The target is a cyclin-dependent kinase from Aquilegia coerulea.

Target sequence: MDRFDIEEEPFAGGASGRVYNTRIRDSNKSVVIKKIPIPRNILSPRNVREISLLLELKHPNIVQLLEPVAVMEEQLCLVFECFGWDLQEHMQTKPERYPTLRKSFLQQMLEAVAFCHSKDVIHRDLKPANILVDTNANPPVVKVADFGLARGFITEASLSPEVVTFGYRAPELHLGAPYSTPIDIWSVGCIFFEMVTMKNLIPANCESEEMNRIFSIMGTPTEEIWPGVAELPLYSSDFRRYAPQDLETMVSDLEPAGVDLLRRMLTLDPSQRITAQNALGHAYFQDP

Starting minibinder: NKEIVDKFKEIKDILKGIDDEKGLVLTARGLASGRDEDVDSDDYKSEETKKTAKRLKEMYLQVEDYLEDSDDEEIIKAGNELVMYIFKILAKQ

In silico complex, binder last:
């Protein structure tokens, strides 16, 4: 830790820890340190499992874990590469760039997701704040941050982590279904919509509001469109009945192949939702 | 419980005895991840070391729950020494 000149105040934080801008004293190189609480300085088997997974996630579109640093002062310190600025800020600052950037950015996000899914790693918290952009590169580079961290240092409560960002969570999470890699595709679909419209598809401040808005846009799930949905633990016959809205009218400046891909990513039934690998082969990416 | 403490120490001692640098890392990954492909790798120098790694993985899984849920300070101490050793192997790759 004496190799690092850590800024006094974190610039981000959550259930998985606090994040600090940092410089390596010998080289003056910028890095990011994430400090994760470790009660009594005791690492759990879960902590070690997640660190092992993070060390294996080396991909051009994933923010690199550079080194784990020893546990001290009841904290595990992880050193990450410093990379760009987040997609949420970039969309707010440079929205006029997105008709030309969004296809490349979506493709890069899907490359990262496909890589992780091939290793059975689920992100679980994909959102614009976790997508970093380096506009100094030509073409601009996108990297996904926090793969594995949201899962590894969170309690066993899989349905409602303490720090949950609303607006990007898949419907199977709300219905108490077993979930897997398709939850990340739903989140990327919400991000794709936001890159097209500069609007959050599912603005919500709590779980019930998020679920109701998903249904108001995609239609209330039925056995016809999601076989077995009525058997899910949190399904209710009292759900308000919505008809699906037409996604094409919501993204009128997106070409038809992009609308088709978006629809396939926002499919309610996770077993029918397009995979990251199949999305990369979609017609949308065949045109520059 | 003394049996559990002795098991943690046995696992750590056997792991320390692996004289195969790549095999040691593969074994630590297998313990951490629980995945069979790490301890089934063709990158082990010998089948004997590979069999040792598979046995260690099974032993670790049998005692893993005590690492998370024990009130016994001797169990906590011995378990943390094992987990920290696994962490150090992974951190040096």
């Amino acid at each position: 830790m004496d190799r690092f000149d850590i800024e006094e105040e974190p610039f981000a934080g959550g259930a998985s820890g606090r994040v600090y801008n940092t410089r390596i004293r010998d080289s003056n190189k910028s890095v990011v340190i994430k400090k994760i609480p470790i009660p009594r300085n005791i690492l759990s088997p879960r902590n070690v499992r997640e660190i092992s997974l993070l060390l294996e996630l080396k991909h051009p579109n994933i923010v690199q874990l550079l080194e784990p640093v020893a546990v001290m002062e009841e904290q595990l310190c992880l050193v990450f590469e410093c990379f760009g600025w987040d997609l949420q800020e970039h969309m707010q600052t440079k929205p006029e760039r997105y008709p030309t950037l969004r296809k490349s950015f979506l493709q890069q996000m899907l490359e990262a997701v496909a890589f992780c899914h091939s290793k059975d790693v689920i992100h679980r918290d994909l959102k614009p704040a976790n997508i970093l952009v380096d506009t100094n590169a030509n073409p601009p580079v996108v990297k996904v941050a926090d793969f594995g961290l949201a899962r590894g240092f969170i309690t066993e409560a899989s349905l409602s982590p303490e720090v949950v960002t609303f607006g990007y969570r898949a419907p199977e999470l709300h219905l108490g279904a077993p979930y897997s890699t398709p939850i990340d595709i739903w989140s990327v679909g919400c991000i794709f919509f936001e890159m097209v419209t500069m609007k959050n598809l599912i603005p919500a401040n709590c779980e019930s509001e998020e679920m109701n808005r998903i249904f108001s846009i995609m239609g209330t799930p039925t056995e016809e469109i999601w076989p077995g949905v009525a058997e899910l633990p949190l399904y209710s016959s009292d759900f308000r009945r919505y008809a699906p809205q037409d996604l094409e009218t919501m993204v009128s400046d997106l070409e038809p192949a992009g609308v088709d891909l978006l629809r396939r990513m926002l499919t309610l039934d996770p077993s029918q939702r397009i995979t990251a690998q199949n999305a990369l082969g979609h017609a949308y990416f065949q045109d520059p | 419980n003394k049996e559990i403490v002795d098991k943690f120490k046995e696992i750590k001692d056997i792991l320390k005895g692996i004289d195969d640098e790549k095999g040691l890392v593969l074994t630590a990954r297998g313990l951490a991840s629980g995945r069979d492909e790490d301890v089934d790798s063709d990158d082990y120098k010998s089948e004997e070391t590979k069999k040792t790694a598979k046995r260690l993985k099974e032993m670790y899984l049998q005692v893993e729950d005590y690492l998370e849920d024990s009130d016994d300070e001797e169990i906590i101490k011995a378990g943390n020494e094992l987990v920290m050793y696994i962490f150090k192997i992974l951190a040096k790759q």

All structures here are predicted, and every binding outcome is inferred from them rather than measured.

## Mutant 1

What happens when the binder changes from L to E at position 67?

The replacement is predicted to weaken binding, so the starting sequence remains the working design. The leucine, in helix 4, rests against target P45, whereas glutamate only grazes the stretch from I42 to P45. A charged group is probably a poor partner for the nonpolar proline ring.

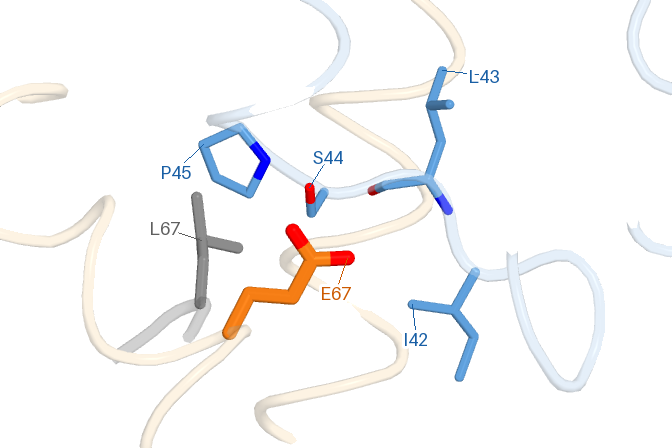
L to E at position 67 near target I42, L43, S44 and P45, with the old side chain gray, the new one orange and target residues blue. Only one of the repeated predictions is pictured each time, with dashes for its possible hydrogen bonds; the text counts only contacts that most of the models share.

## Mutant 2

Does R to K at position 29, in helix 2, make a difference?

Predicted binding is essentially unchanged, and arginine stays. Its salt bridge to target E56 is lost, as lysine hardly reaches E56 or S52. Binder R35 also pairs with E56, which may cushion the loss.

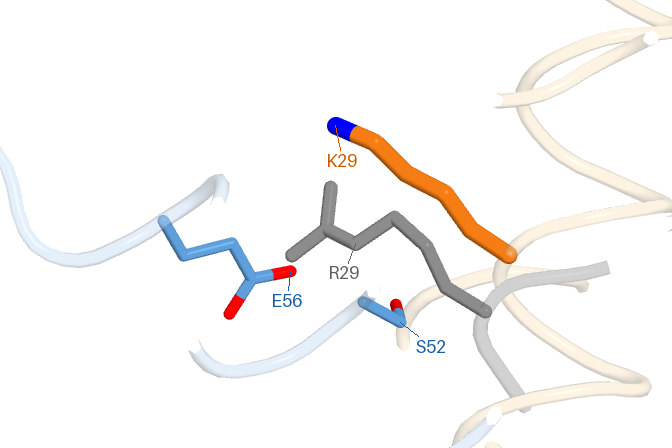
R to K at position 29, with target S52 and E56.

## Mutant 3

How does A to R at position 91, in helix 5, fare?

The modelled interface deteriorates, so alanine is retained. It sits just within reach of target P68, while the arginine mutant cannot be placed reliably. Crowding is possible, but there are no dependable contacts to show it.

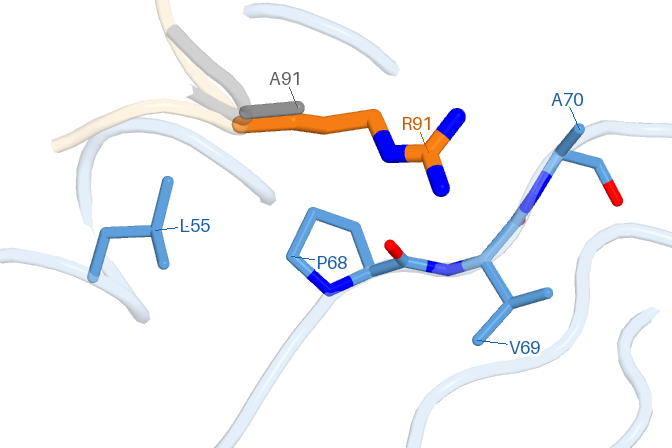
A to R at position 91, overlaid on the earlier pose beside target L55, P68, V69 and A70.

## Mutant 4

What does F to I at position 87, also in helix 5, do?

It is expected to enhance affinity, and this mutant becomes the working design. Phenylalanine touches target L43, I51, P68 and L76; isoleucine keeps I51 and P68. The binder shifts, bringing its E68 against target S44, its V83 against V48 and its D71 into a salt bridge with R40, while its A32 and N80 lose contacts. A smaller hydrophobic side chain may let the whole binder settle more favorably.

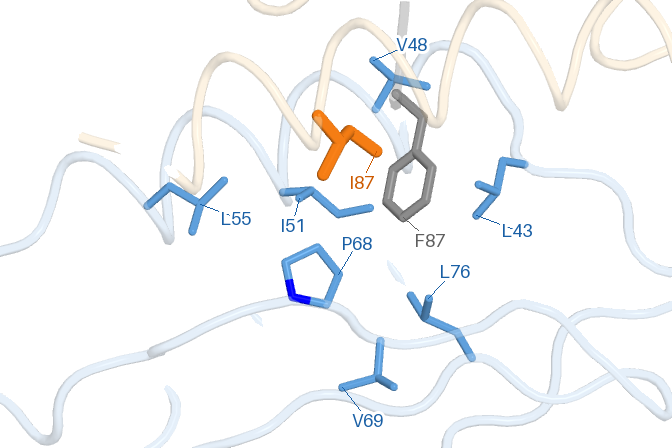
F to I at position 87, among target residues including L43, I51, P68 and L76.

## Mutant 5

What follows from E to Q at position 64, in helix 4?

Expected affinity holds steady, and the replacement is not adopted. Glutamine gives up the salt bridge to target R49 but still leans on P45, suggesting that the charge is dispensable here.

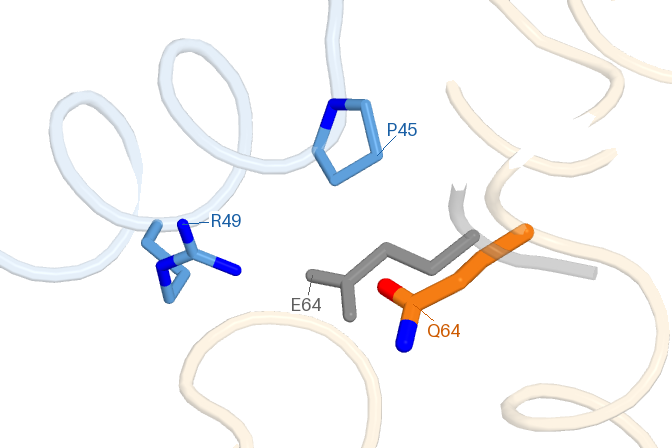
E to Q at position 64, with target P45 and R49.

## Mutant 6

How does the interface respond to E to Y at position 68?

This helix 4 replacement is predicted to impair binding severely and is dropped. Both side chains lie against target S44 and P45, but the mutant lacks a backbone hydrogen bond to target R40, and binder L67 loses its contact with P45. The ring may disturb how the helix sits.

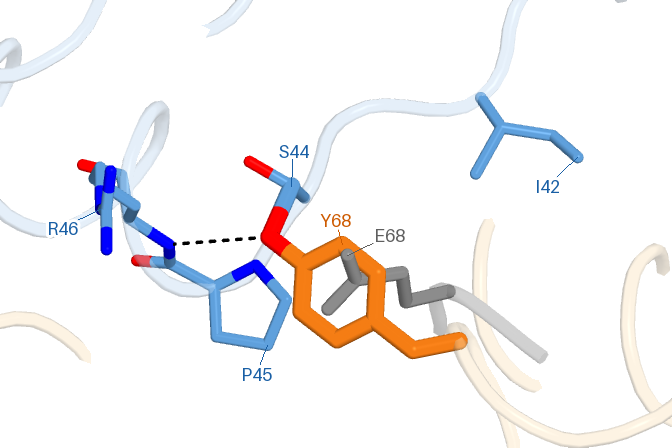
E to Y at position 68, with target I42, S44, P45 and R46.

## Mutant 7

And E to W at position 68?

Tryptophan is expected to reduce affinity, though less than tyrosine, so glutamate stays. Contact with target S44 and P45 again survives while the hydrogen bond to R40 disappears. That shared loss may hurt both aromatic mutants, with the retained contact of binder L67 perhaps limiting the damage here.

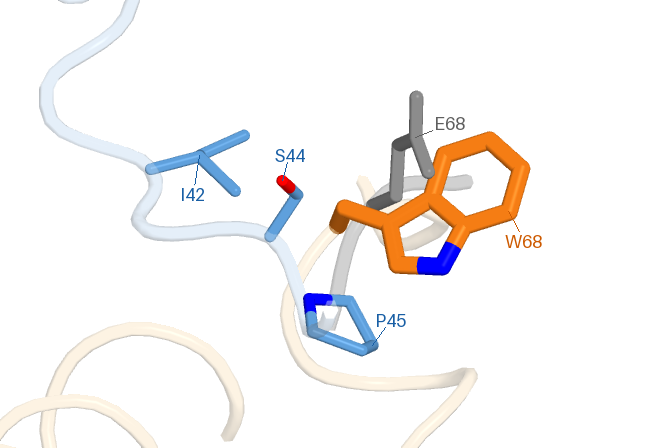
E to W at position 68, with target I42, S44 and P45.

## Mutant 8

What is the effect of E to W at position 64?

Binding is predicted to weaken, and the working design stands. Tryptophan touches target P45 but forms no salt bridge with R49. Since glutamine loses the same bridge harmlessly, the ring's bulk or low polarity is the likelier cause.

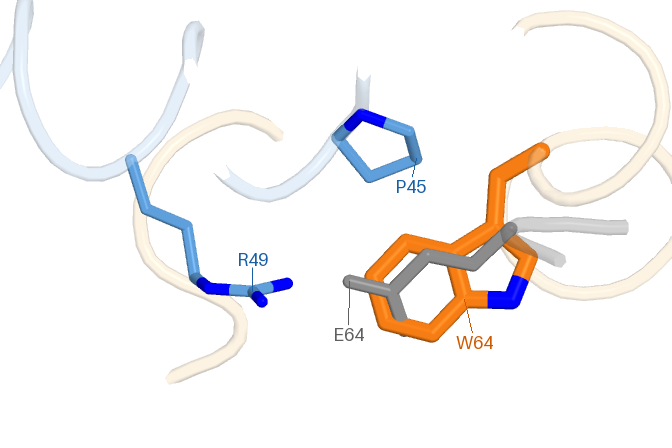
E to W at position 64, with target P45 and R49.

## Mutant 9

What comes of V to Y at position 83, in helix 5?

The modelled interface deteriorates, and valine is kept. Tyrosine preserves valine's contacts with target L43 and V48 and adds S44 and P45, while new hydrogen bonds form elsewhere. However, binder R35, L67 and E68 lose their respective interactions with target E56, P45 and S44. The larger residue seems to gain contacts at the expense of others.

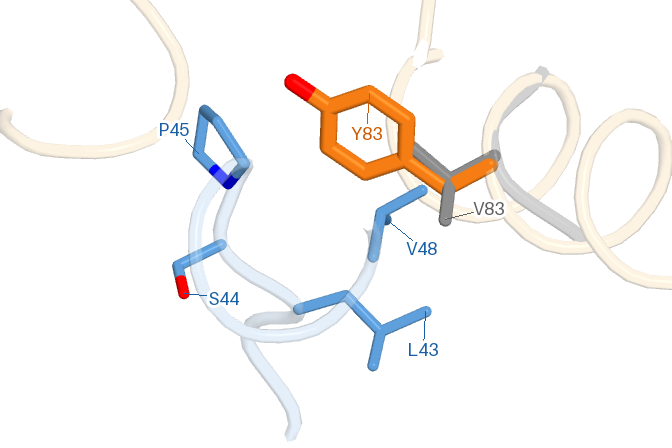
V to Y at position 83, with target L43, S44, P45 and V48.

## Mutant 10

How does R to H at position 29 compare with the working design?

It is predicted to impair binding and is set aside. Histidine, usually uncharged, offers target E56 a hydrogen bond in place of a salt bridge. Given the earlier tolerance of lysine, a positive charge near E56 may matter more than the bridge itself.

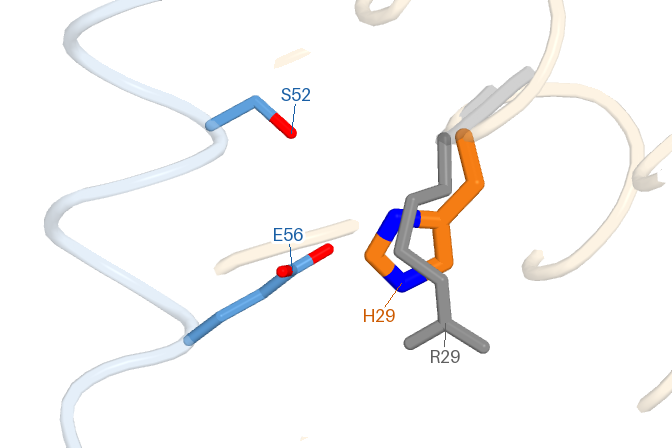
R to H at position 29, with target S52 and E56.

## Mutant 11

Does D to Y at position 71, in a binder loop, matter?

The modelled interface is about as good as before, and aspartate remains. Tyrosine lies against target R40 instead of forming a salt bridge with it, so one interaction may compensate for the other.

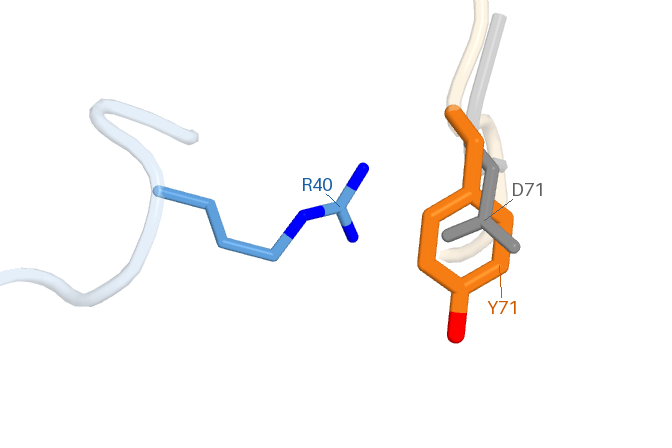
D to Y at position 71, with target R40.

## Mutant 12

What about I to L at position 87?

Leucine is predicted to strengthen binding and joins the working design. It keeps the contacts with target I51 and P68 and also reaches S52, while binder N80 regains a hydrogen bond to the backbone of target L43. The two side chains are the same size, so their different branching probably explains the gain.

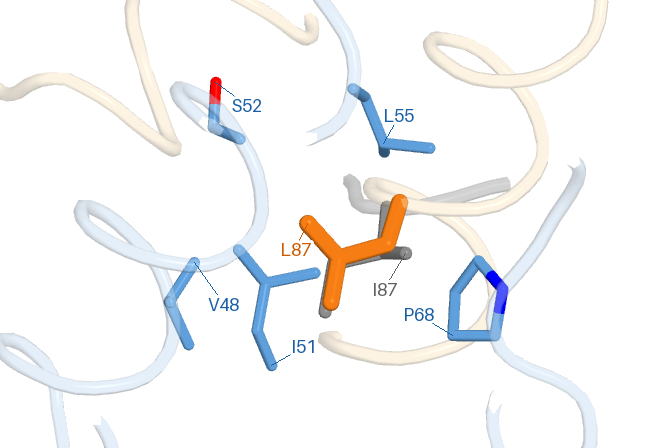
I to L at position 87, with target V48, I51, S52, L55 and P68.

## Mutant 13

With binder L87 in place, what does E to Q at position 64 do?

Again, little change in affinity is expected, and glutamate is retained. Contact with target P45 persists, the salt bridge to R49 goes, and binder L87 slips away from target S52. Neither lost contact appears decisive.

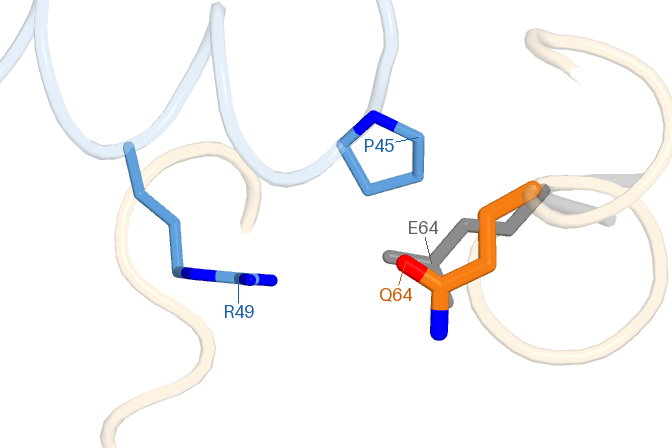
E to Q at position 64, beside target P45 and R49.

## Mutant 14

Where does L to G at position 87 lead?

It is expected to reduce affinity sharply, so leucine stays. Glycine has no side chain to set against target I51, S52 and P68, and no reliable bound arrangement emerges. Losing a hydrophobic anchor is a plausible cause, and glycine may also destabilize helix 5.

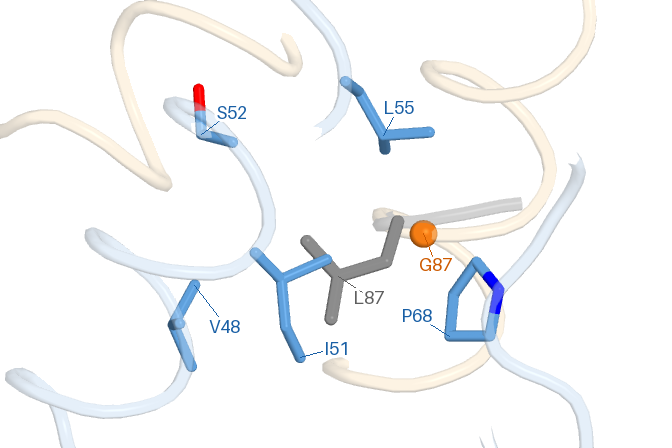
L to G at position 87, with target V48, I51, S52, L55 and P68.

## Mutant 15

What results from L to Q at position 90, in helix 5?

The modelled interface improves, and glutamine enters the working design. Leucine simply rests against target S52. Glutamine keeps that contact, hydrogen bonds to the serine's side chain and backbone, and reaches target L55; binder L87 also gains contact with target V48. An amide probably suits this partly polar spot better than a hydrocarbon does.

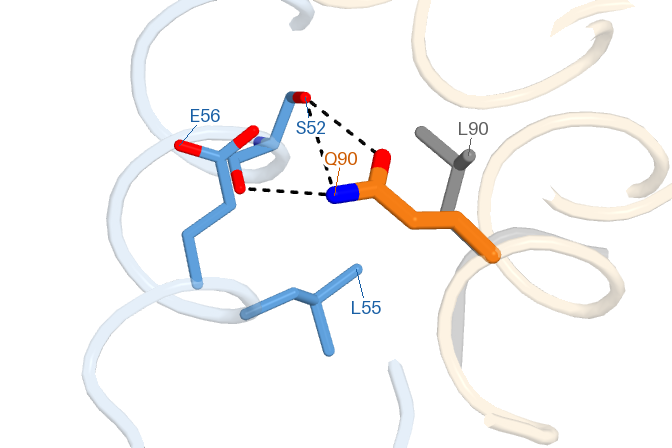
L to Q at position 90, with target S52, L55 and E56.

## The resulting design

Which design is best overall?

It carries F to L at position 87, reached through isoleucine, and L to Q at position 90. Together these are predicted to strengthen binding greatly over the start.

Final sequence: NKEIVDKFKEIKDILKGIDDEKGLVLTARGLASGRDEDVDSDDYKSEETKKTAKRLKEMYLQVEDYLEDSDDEEIIKAGNELVMYILKIQAKQ

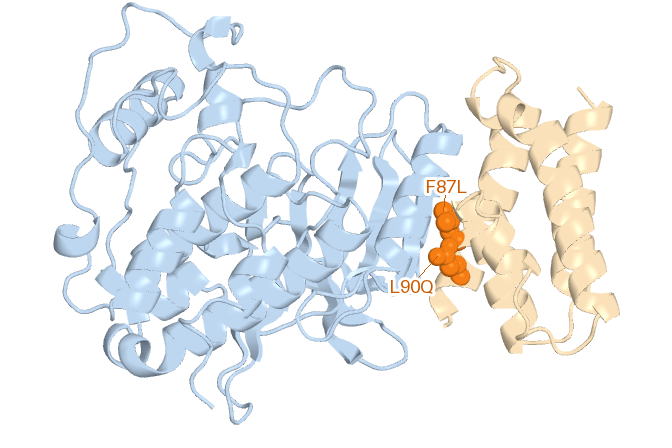
The final complex, with the target pale blue, the binder pale orange and the changed side chains at positions 87 and 90 as orange spheres.

What does this target want from a binder?

The predictions favor a nonpolar center with polar groups around it. On binder helix 5, they favor leucine at 87 against target V48, I51 and P68, compact valine at 83 against L43 and V48, and hydrogen-bonding glutamine at 90 beside S52. Binder M84 adds nonpolar contacts, though it is never varied.

Elsewhere on the binder, they favor leucine at 67 against target P45, glutamate at 68 beside S44 and P45, and a positive charge at 29 near E56. The salt bridges from positions 64 and 71 each appear dispensable, with glutamine and tyrosine respectively tolerated.

They argue against aromatic residues at 64, 68 and 83, glutamate at 67, histidine at 29 and arginine at 91, and most strongly against tyrosine at 68 and glycine at 87.